Editing a nanobody against an Archaeoglobaceae thioredoxin domain

The target is a thioredoxin domain protein from Archaeoglobaceae: MIKAIVFTSDSCPYCRIFEKIVLNELKRKFPIEFEVVNISKNPDLAEKFNIEIVPTLILVKDGKVIGGFMGFSDLKTAEAAIKKQLKANCYGKCP

The starting nanobody, numbered sequentially along its chain: QVQLVESGGGLAQAGGSLRLSCAASGRTSIIPITAWFRQPPGKEREFVAAGDSSGDVTYYADSVKGRFTISRDNAKNTVYLQMNSLKPEDTAVYYCAADRKSGYYSSTEWDYWGQGTQVTVSS

Here is the predicted structure of the unmutated complex.
Amino acid sequence: MIKAIVFTSDSCPYCRIFEKIVLNELKRKFPIEFEVVNISKNPDLAEKFNIEIVPTLILVKDGKVIGGFMGFSDLKTAEAAIKKQLKANCYGKCP
Amino acid sequence: QVQLVESGGGLAQAGGSLRLSCAASGRTSIIPITAWFRQPPGKEREFVAAGDSSGDVTYYADSVKGRFTISRDNAKNTVYLQMNSLKPEDTAVYYCAADRKSGYYSSTEWDYWGQGTQVTVSS
Repeated sequence: MIKAIVFTSDSCPYCRIFEKIVLNELKRKFPIEFEVVNISKNPDLAEKFNIEIVPTLILVKDGKVIGGFMGFSDLKTAEAAIKKQLKANCYGKCP
Repeated sequence: QVQLVESGGGLAQAGGSLRLSCAASGRTSIIPITAWFRQPPGKEREFVAAGDSSGDVTYYADSVKGRFTISRDNAKNTVYLQMNSLKPEDTAVYYCAADRKSGYYSSTEWDYWGQGTQVTVSS
């Protein structure tokens, strides 16, 4: 099962804009789980996935990173990237 | 609580300009993100522009990028939307919204909304 993990931090205006505007639309368009992780409260997870920039979105399947994008992304770019990466890994609709 | 009041709407001709204001009152310390939304006649409310408390971070909807500018005056607790090169399709009720919540949990809701100001752009 594929899910998205979005890494944020407390002092990150682009993270807040991403969450409130871009991420909300992505949740409506894609039938996958989205989890938001604050790197200040979860440094081990940030290190595990080598997260150096926030916001960062990764796609994970069976514990493996299969895609994503680092840094702020507008909705059009984020939607296109996720759609392409899901298609390559799910051959269509994902549960 | 925080109250938001929009002003500066009205009638403009195509190609003209208007500046909207969003004045905040109440417990206004630390509003990290303020945004503008609009609701065109018969359509759902849509995002226009957002900016952070410093003024350094902004994000615009594609339809307004290059024409609209969000700015702020923190001494007056007021956020502005400068709307240039207005088009008839910019006709809408414009709302400001403010977010005071922590950013580590995803949320679709904005904490505070104004009552809106009408902008009408004639062709």

Every structure and effect described here is a computed prediction, and no binding was measured.

Q: What does I33F/S106A do to the starting nanobody?

A: It is predicted to weaken binding. The binder's Ile33, in CDR1, rests against the target's Pro13, Arg16 and Ile17, and the flat ring of Phe33, perhaps a poorer fit, loses Ile17. In CDR3, Ala106 gives up a marginal contact, and Asp99 stops packing against the target's Lys20. The starting sequence remains the working design.

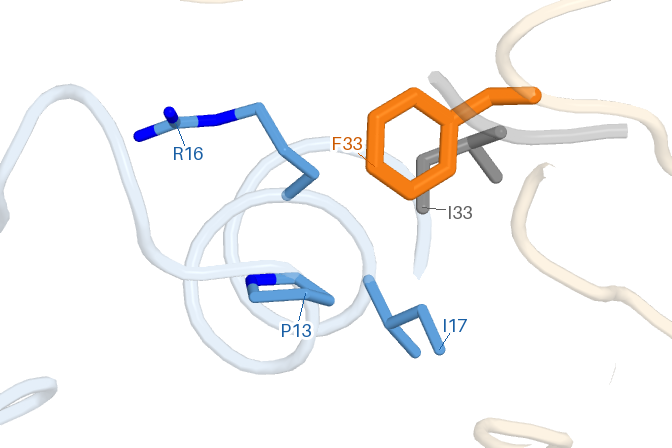
I33F beside the target's Pro13, Arg16 and Ile17, with the old side chain gray, the new one orange and target residues blue. The close-ups each come from a single predicted structure, whose polar contacts are dashed; the text goes by what most predictions agree on, which may be fewer bonds.

Q: How does P32Y/D56R fare?

A: Predicted binding is stronger, and this becomes the working design. In CDR1, Pro32 meets only the target's Arg16, while Tyr32 also covers Pro13 and hydrogen-bonds to the Cys12 backbone. The binder's Arg100 gains a backbone hydrogen bond with Arg16. Position 56, in CDR2, makes no lasting contact either way, so tyrosine is the likelier contributor, though the edits are not separated.

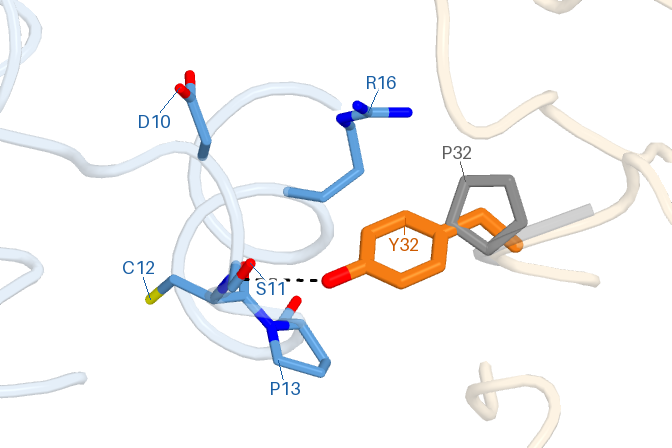
P32Y with target residues Asp10 to Pro13 and Arg16.

Q: What happens with I33L/V57A?

A: The variant scores about level with the working design and is not adopted. Leu33 lets go of the target's Pro13 but holds Arg16 and Ile17, and the smaller Ala57, in CDR2, still reaches Pro13 and Tyr14. The binder's Lys101 loses a backbone hydrogen bond with Arg16. Both aliphatic swaps seem tolerable.

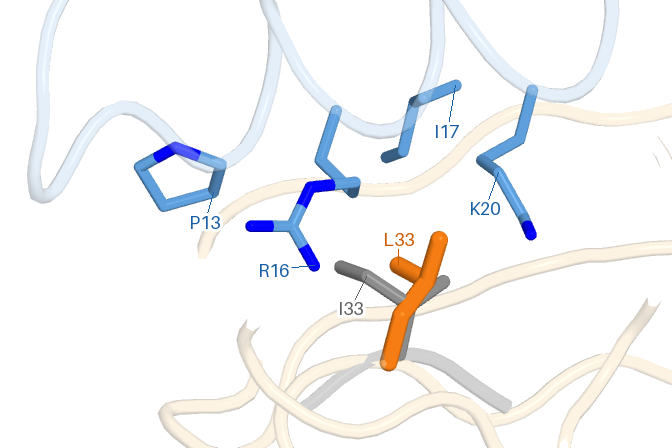
I33L near the target's Pro13, Arg16, Ile17 and Lys20.

Q: And Y32V/A50V?

A: This pair ranks lower and is dropped. Val32, short and without a hydroxyl, keeps the target's Pro13 but loses Arg16 and the bond to Cys12, a plausible cost. Val50, in CDR2, touches the target's Ile17 as alanine does. The binder's Val57 also loses Pro13, and its Lys101 loses the bond with Arg16.

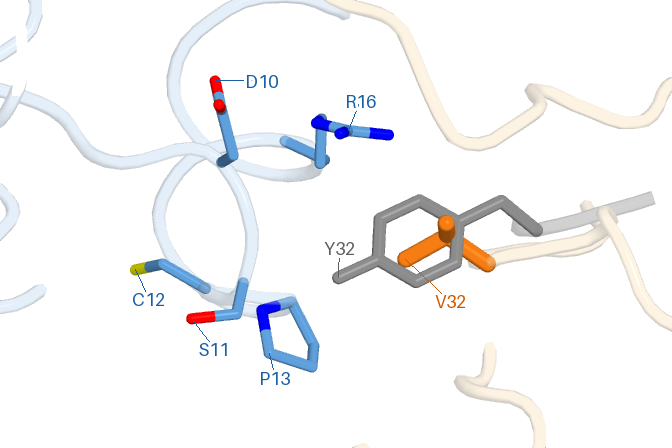
Y32V alongside the target's Asp10 to Pro13 and Arg16.

Q: What is the effect of Y59F/E109L?

A: Predicted binding is much weaker, so neither edit stays. Tyr59, in CDR2, lies on a largely hydrophobic target patch of Ile17, Ile21, Val22, Phe72 and Asp74, and hydrogen-bonds to the Leu75 backbone. Phe59 keeps the packing but cannot make that bond. Leu109, in CDR3, retains a backbone hydrogen bond with the target's Lys20 but removes a negative charge near it. Either loss could matter, and a new bond from the binder's Lys65 to the target's Ser73 does not compensate.

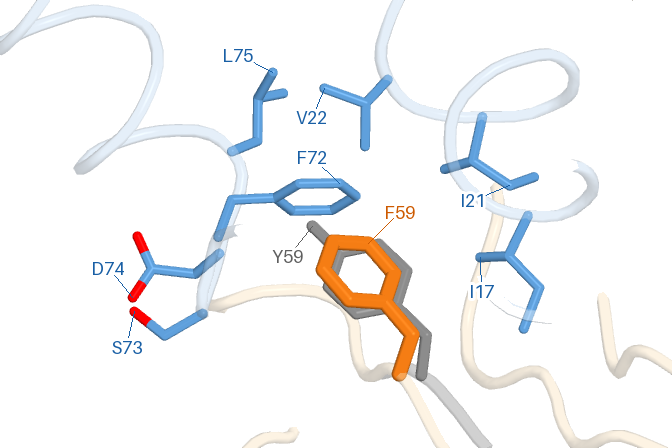
Y59F among the target's Ile17, Ile21, Val22 and Phe72 to Leu75.

Q: Where does I33V/D52N land?

A: It scores far below the working design and is set aside. Valine shortens the side chain facing the target's Pro13, Arg16 and Ile17, while asparagine neutralizes Asp52, a CDR2 residue against Pro13. The variant cannot be placed reliably on the target, so contacts offer no explanation.

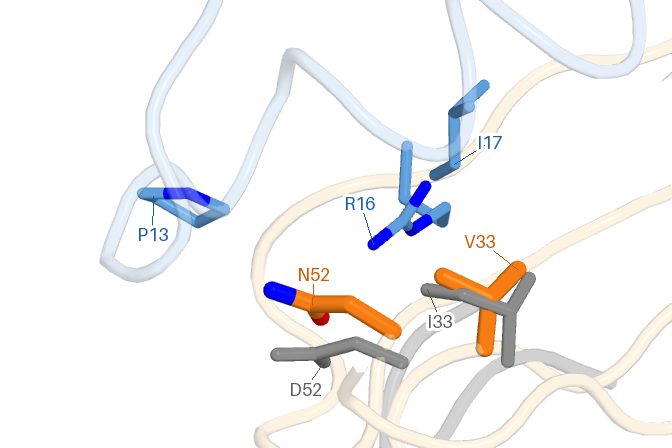
I33V and D52N with the target's Pro13, Arg16 and Ile17.

Q: How about Y32Q/S107N?

A: The pair is predicted to weaken binding and is not kept. Gln32 only grazes the target's Asp10 and Arg16, suggesting that a flexible polar side chain cannot replace the ring. In CDR3, Asn107 trades serine's contacts with the target's Glu19 and Asn24 for a backbone hydrogen bond with Lys20. The binder's Thr108 settles against Asn24, but its Arg100 and Lys101 lose their bonds with Arg16.

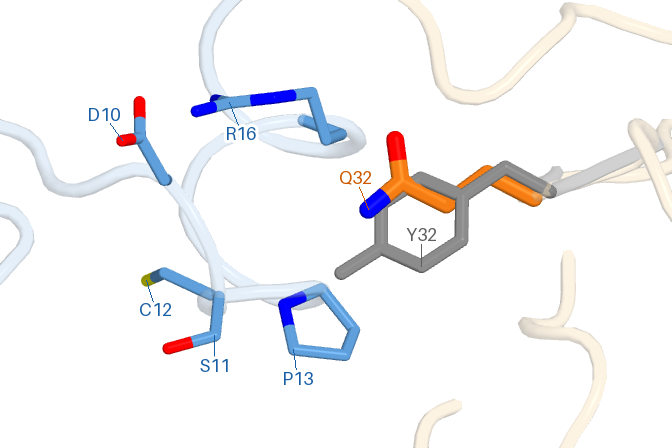
Y32Q next to target residues Asp10 to Pro13 and Arg16.

Q: What comes of T58F/D99H?

A: It ranks far lower, with no trustworthy binding geometry, and is discarded. Thr58, in CDR2, merely brushes the target's Tyr14, whereas Asp99 forms salt bridges with its Arg16 and Lys20. Histidine lacks the negative charge those need, a likely problem, although the bulky Phe58 may contribute.

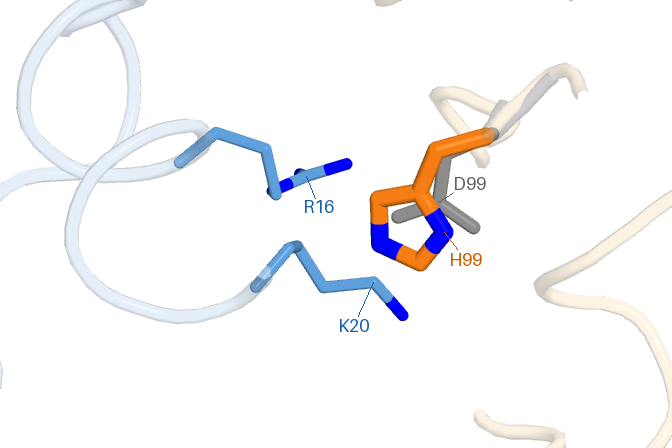
D99H, overlaid on the earlier design's pose, with the target's Arg16 and Lys20.

Q: What does D52N/V57A do?

A: Predicted binding is far weaker, and the working design stands. The contacts do not show why: Asn52 still meets the target's Pro13, Ala57 still meets Pro13 and Tyr14, and the binder's Thr58 gains a backbone hydrogen bond with Tyr14. Since V57A was tolerated alongside I33L, and both D52N variants fall steeply, suspicion rests on losing Asp52.

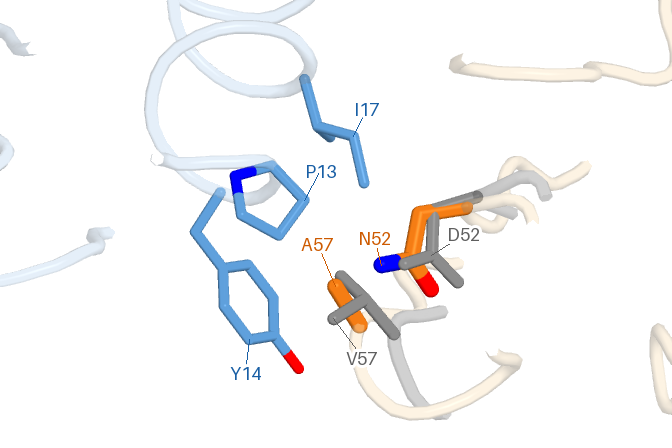
V57A and D52N by the target's Pro13, Tyr14 and Ile17.

Q: How does V57W/T108S compare?

A: It scores far below the working design and goes no further. Trp57 covers the target's Pro13 and Tyr14, as valine does, and Ser108 stays on the fringe near Lys20 and Asn24. The binder's Tyr105 gains the target's Glu19, while its Ile33 loses Pro13. The large indole may displace its neighbours, but these small shifts hardly explain the drop.

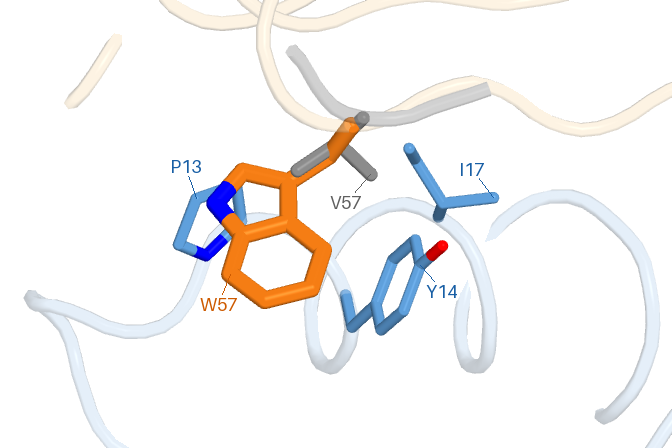
V57W with the target's Pro13, Tyr14 and Ile17.

Q: What about D52P/D99E?

A: This variant ranks much lower and is left behind, with no dependable pose to inspect. Glutamate keeps the charge facing the target's Arg16 and Lys20 but carries it farther out, while proline removes the acid beside Pro13 and constrains the CDR2 backbone. Either could be responsible.

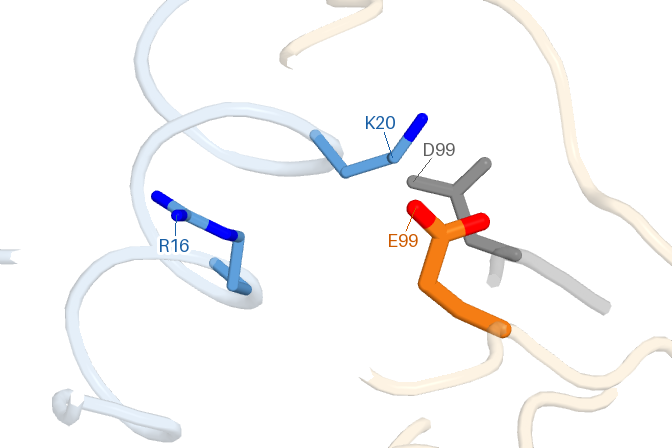
D99E with the target's Arg16 and Lys20.

Q: What follows from I33Y/S107N?

A: Predicted binding is much weaker, no convincing complex emerges, and the edits are dropped. As with phenylalanine, a ring at 33 may fit poorly against the target's Pro13, Arg16 and Ile17. However, Asn107 also replaces a serine beside the target's Glu19 and Asn24, so the cause is uncertain.

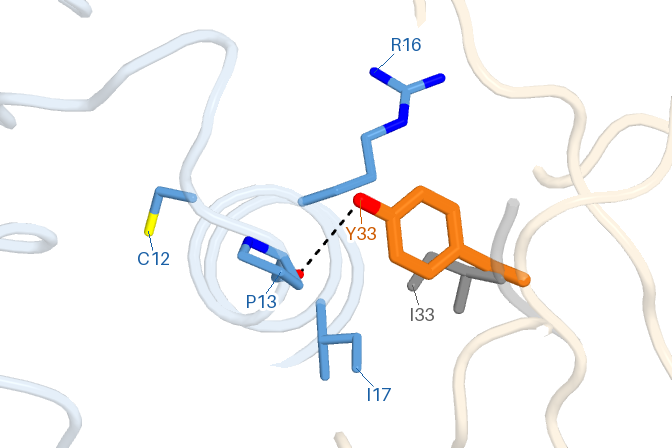
I33Y near the target's Cys12, Pro13, Arg16 and Ile17.

Q: How does Y59W/R100K turn out?

A: It is predicted to weaken binding greatly and is not retained. Trp59 keeps the target's Ile17, Phe72 and Asp74 and adds Ser73, but loses Ile21, Val22 and the bond to Leu75, so a larger ring apparently fits this patch less well. In CDR3, Lys100 lacks arginine's backbone hydrogen bond with the target's Arg16, and Ser107 loses its bond with Asn24.

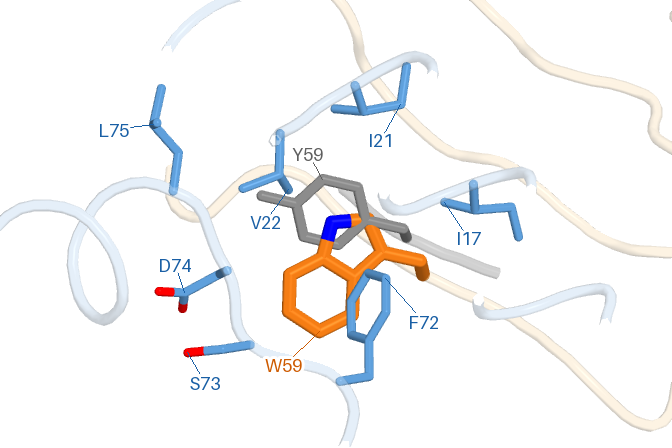
Y59W among target residues Ile17, Ile21, Val22 and Phe72 to Leu75.

Q: What does Y32D/S107N bring?

A: It ranks lower, leaving the working design unchanged. Asp32 forms a salt bridge with the target's Arg16 but gives up Cys12 and Pro13. The binder's Asp99 loses its own bridge to Arg16, so the acids may be competing. The binder's Arg100 also loses its bond there, and Ile33 leaves Pro13. New contacts from Asn107 and Tyr105 to the target's Lys20, and from Thr108 to Asn24, do not make up the difference.

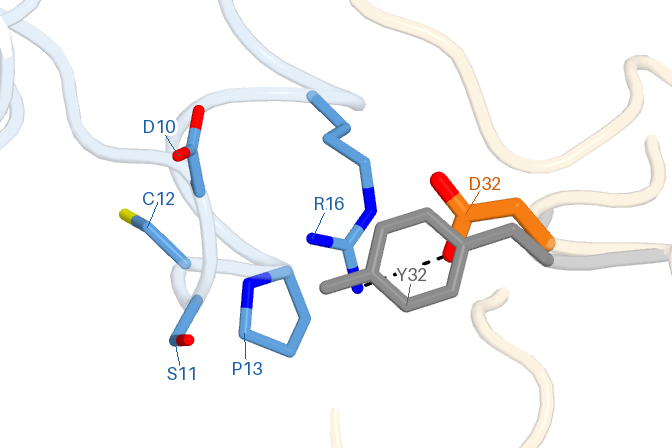
Y32D beside the target's Asp10 to Pro13 and Arg16.

Q: And Y32I/A50P?

A: The pair scores far below the working design and is discarded. Without a reliable pose, the reasons are guesses: isoleucine cannot supply tyrosine's hydrogen bond to the target's Cys12, and proline may distort the binder's backbone where Ala50 meets the target's Ile17.

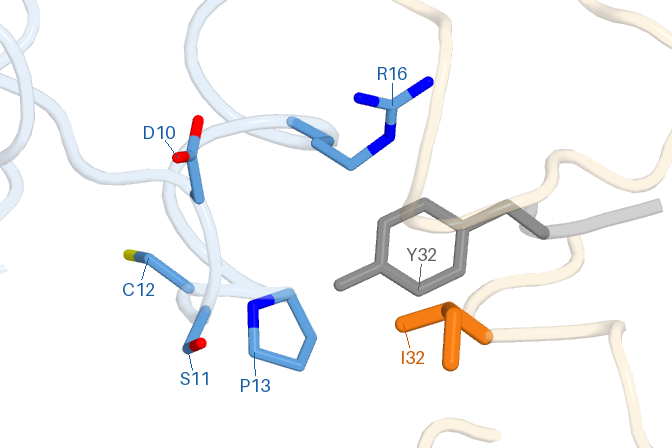
Y32I with the target's Asp10 to Pro13 and Arg16.

Q: What is the result of T58E/Y59V?

A: Predicted binding is weaker, so neither is carried forward. Val59 touches the target's Tyr14, Ile17 and Phe72, but seems too short for Ile21, Val22 and Asp74, and has no bond to Leu75. Glu58, like threonine, only skims Tyr14, and the binder's Thr108 gains contact with the target's Asn24.

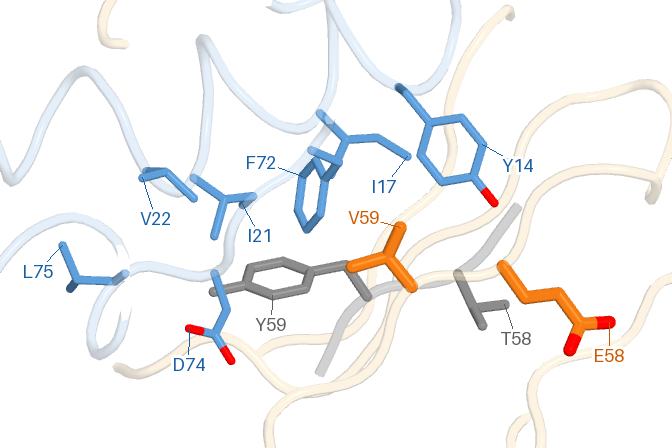
Y59V and T58E with the target's Tyr14, Ile17, Ile21, Val22, Phe72, Asp74 and Leu75.

Q: How does I33L/Y59H do?

A: It ranks lower and is set aside. Leu33 again keeps the target's Arg16 and Ile17, and its earlier tolerance points toward His59 as the cause. That smaller, more polar ring holds only the target's Ile17 and Phe72 and misses the Leu75 bond. The binder's Ser107 shifts its backbone hydrogen bond from the target's Asn24 to Lys20.

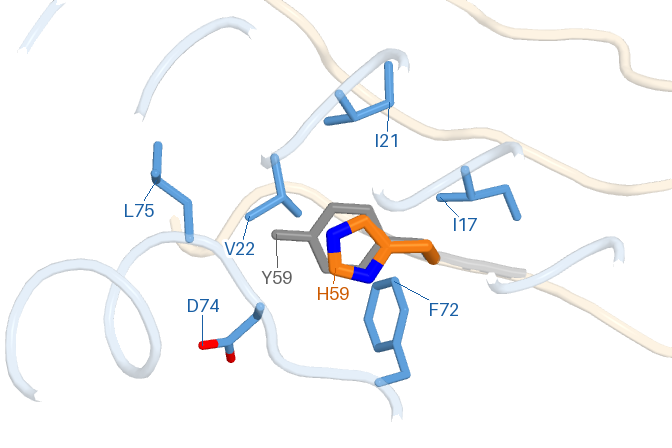
Y59H near the target's Ile17, Ile21, Val22, Phe72, Asp74 and Leu75.

Q: What happens with V57Y/S102E?

A: The pair is predicted to strengthen binding and becomes the working design. Tyr57 lies against the target's Pro13 and Tyr14, as valine does, perhaps matching their rings better without tryptophan's bulk. The binder's Thr58 gains a backbone hydrogen bond with Tyr14, and its Tyr105 hydrogen-bonds to the target's Glu19. Glu102, in CDR3, has no persistent contact, like the serine before it, but could act indirectly, so credit cannot be assigned.

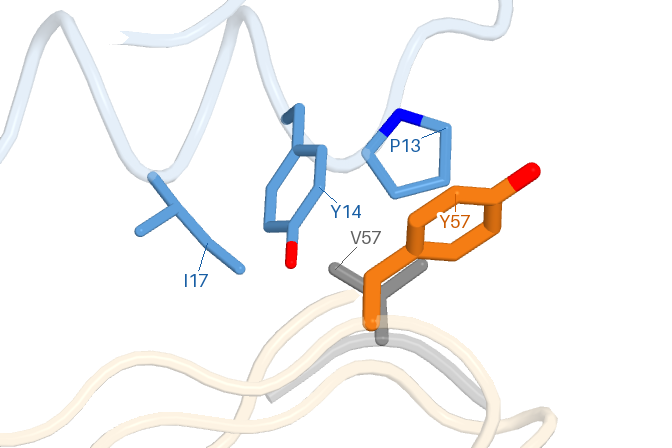
V57Y beside the target's Pro13, Tyr14 and Ile17.

Q: What does Y32F/D99T do?

A: It scores far below the new working design, yields no credible pose and is dropped. Phenylalanine lacks the hydroxyl that presumably bonds to the target's Cys12, and threonine lacks the charge for salt bridges with Arg16 and Lys20. Either loss could account for the fall.

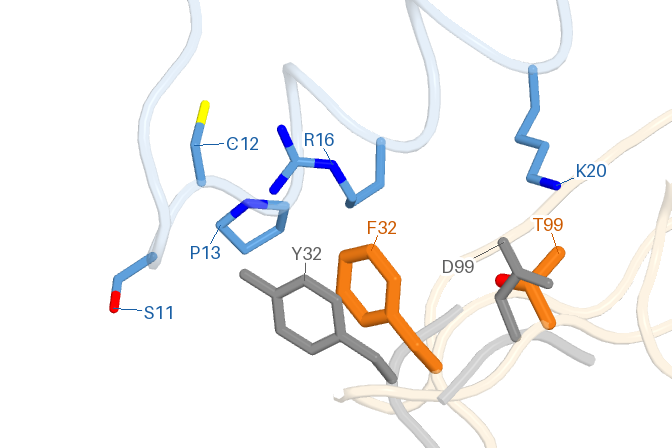
Y32F and D99T with the target's Ser11, Cys12, Pro13, Arg16 and Lys20.

The best design overall carries P32Y/D56R/V57Y/S102E and ranks far above the start, with moderate confidence in its predicted interface.

Its sequence: QVQLVESGGGLAQAGGSLRLSCAASGRTSIIYITAWFRQPPGKEREFVAAGDSSGRYTYYADSVKGRFTISRDNAKNTVYLQMNSLKPEDTAVYYCAADRKEGYYSSTEWDYWGQGTQVTVSS

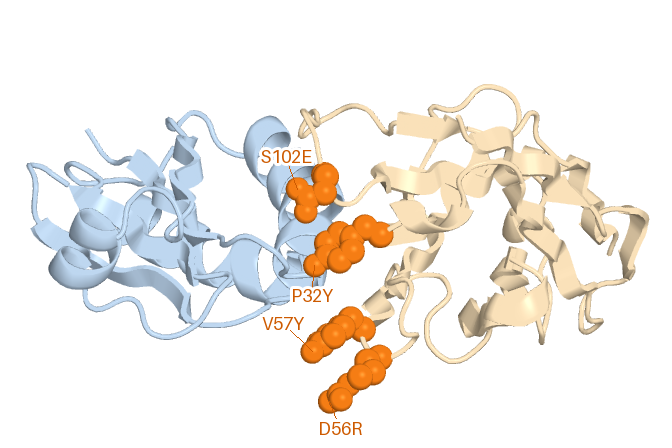
The whole final complex, with the target pale blue, the binder pale orange and side chains that differ from the start as orange spheres.

What does this target want from a binder? The predictions favor tyrosines at binder positions 32 and 59, each combining ring packing with a hydrogen bond to the target's backbone. Tyr32 covers Ser11 to Pro13 and Arg16, while Tyr59 spans the patch around Ile17, Ile21, Val22 and Phe72. They also favor aspartate at 99, facing the target's positively charged Arg16 and Lys20, and aspartate at 52, for less evident reasons.

Position 33 appears to suit isoleucine or leucine against the target's Ile17, and 57 accommodates tyrosine over Pro13 and Tyr14. The binder's Phe47 and Trp110 pack against the target's Ile21 and Lys20 respectively, its Asp62 pairs with Lys76, and CDR3 makes backbone hydrogen bonds along the helix bearing Arg16, Lys20 and Asn24.

The predictions argue against replacing Tyr32, Tyr59, Asp52 or Asp99, even with close relatives, and against aromatics at 33, tryptophan at 57, asparagine at 107 and prolines at 50 or 52. Since every variant pairs edits, these preferences remain inferences.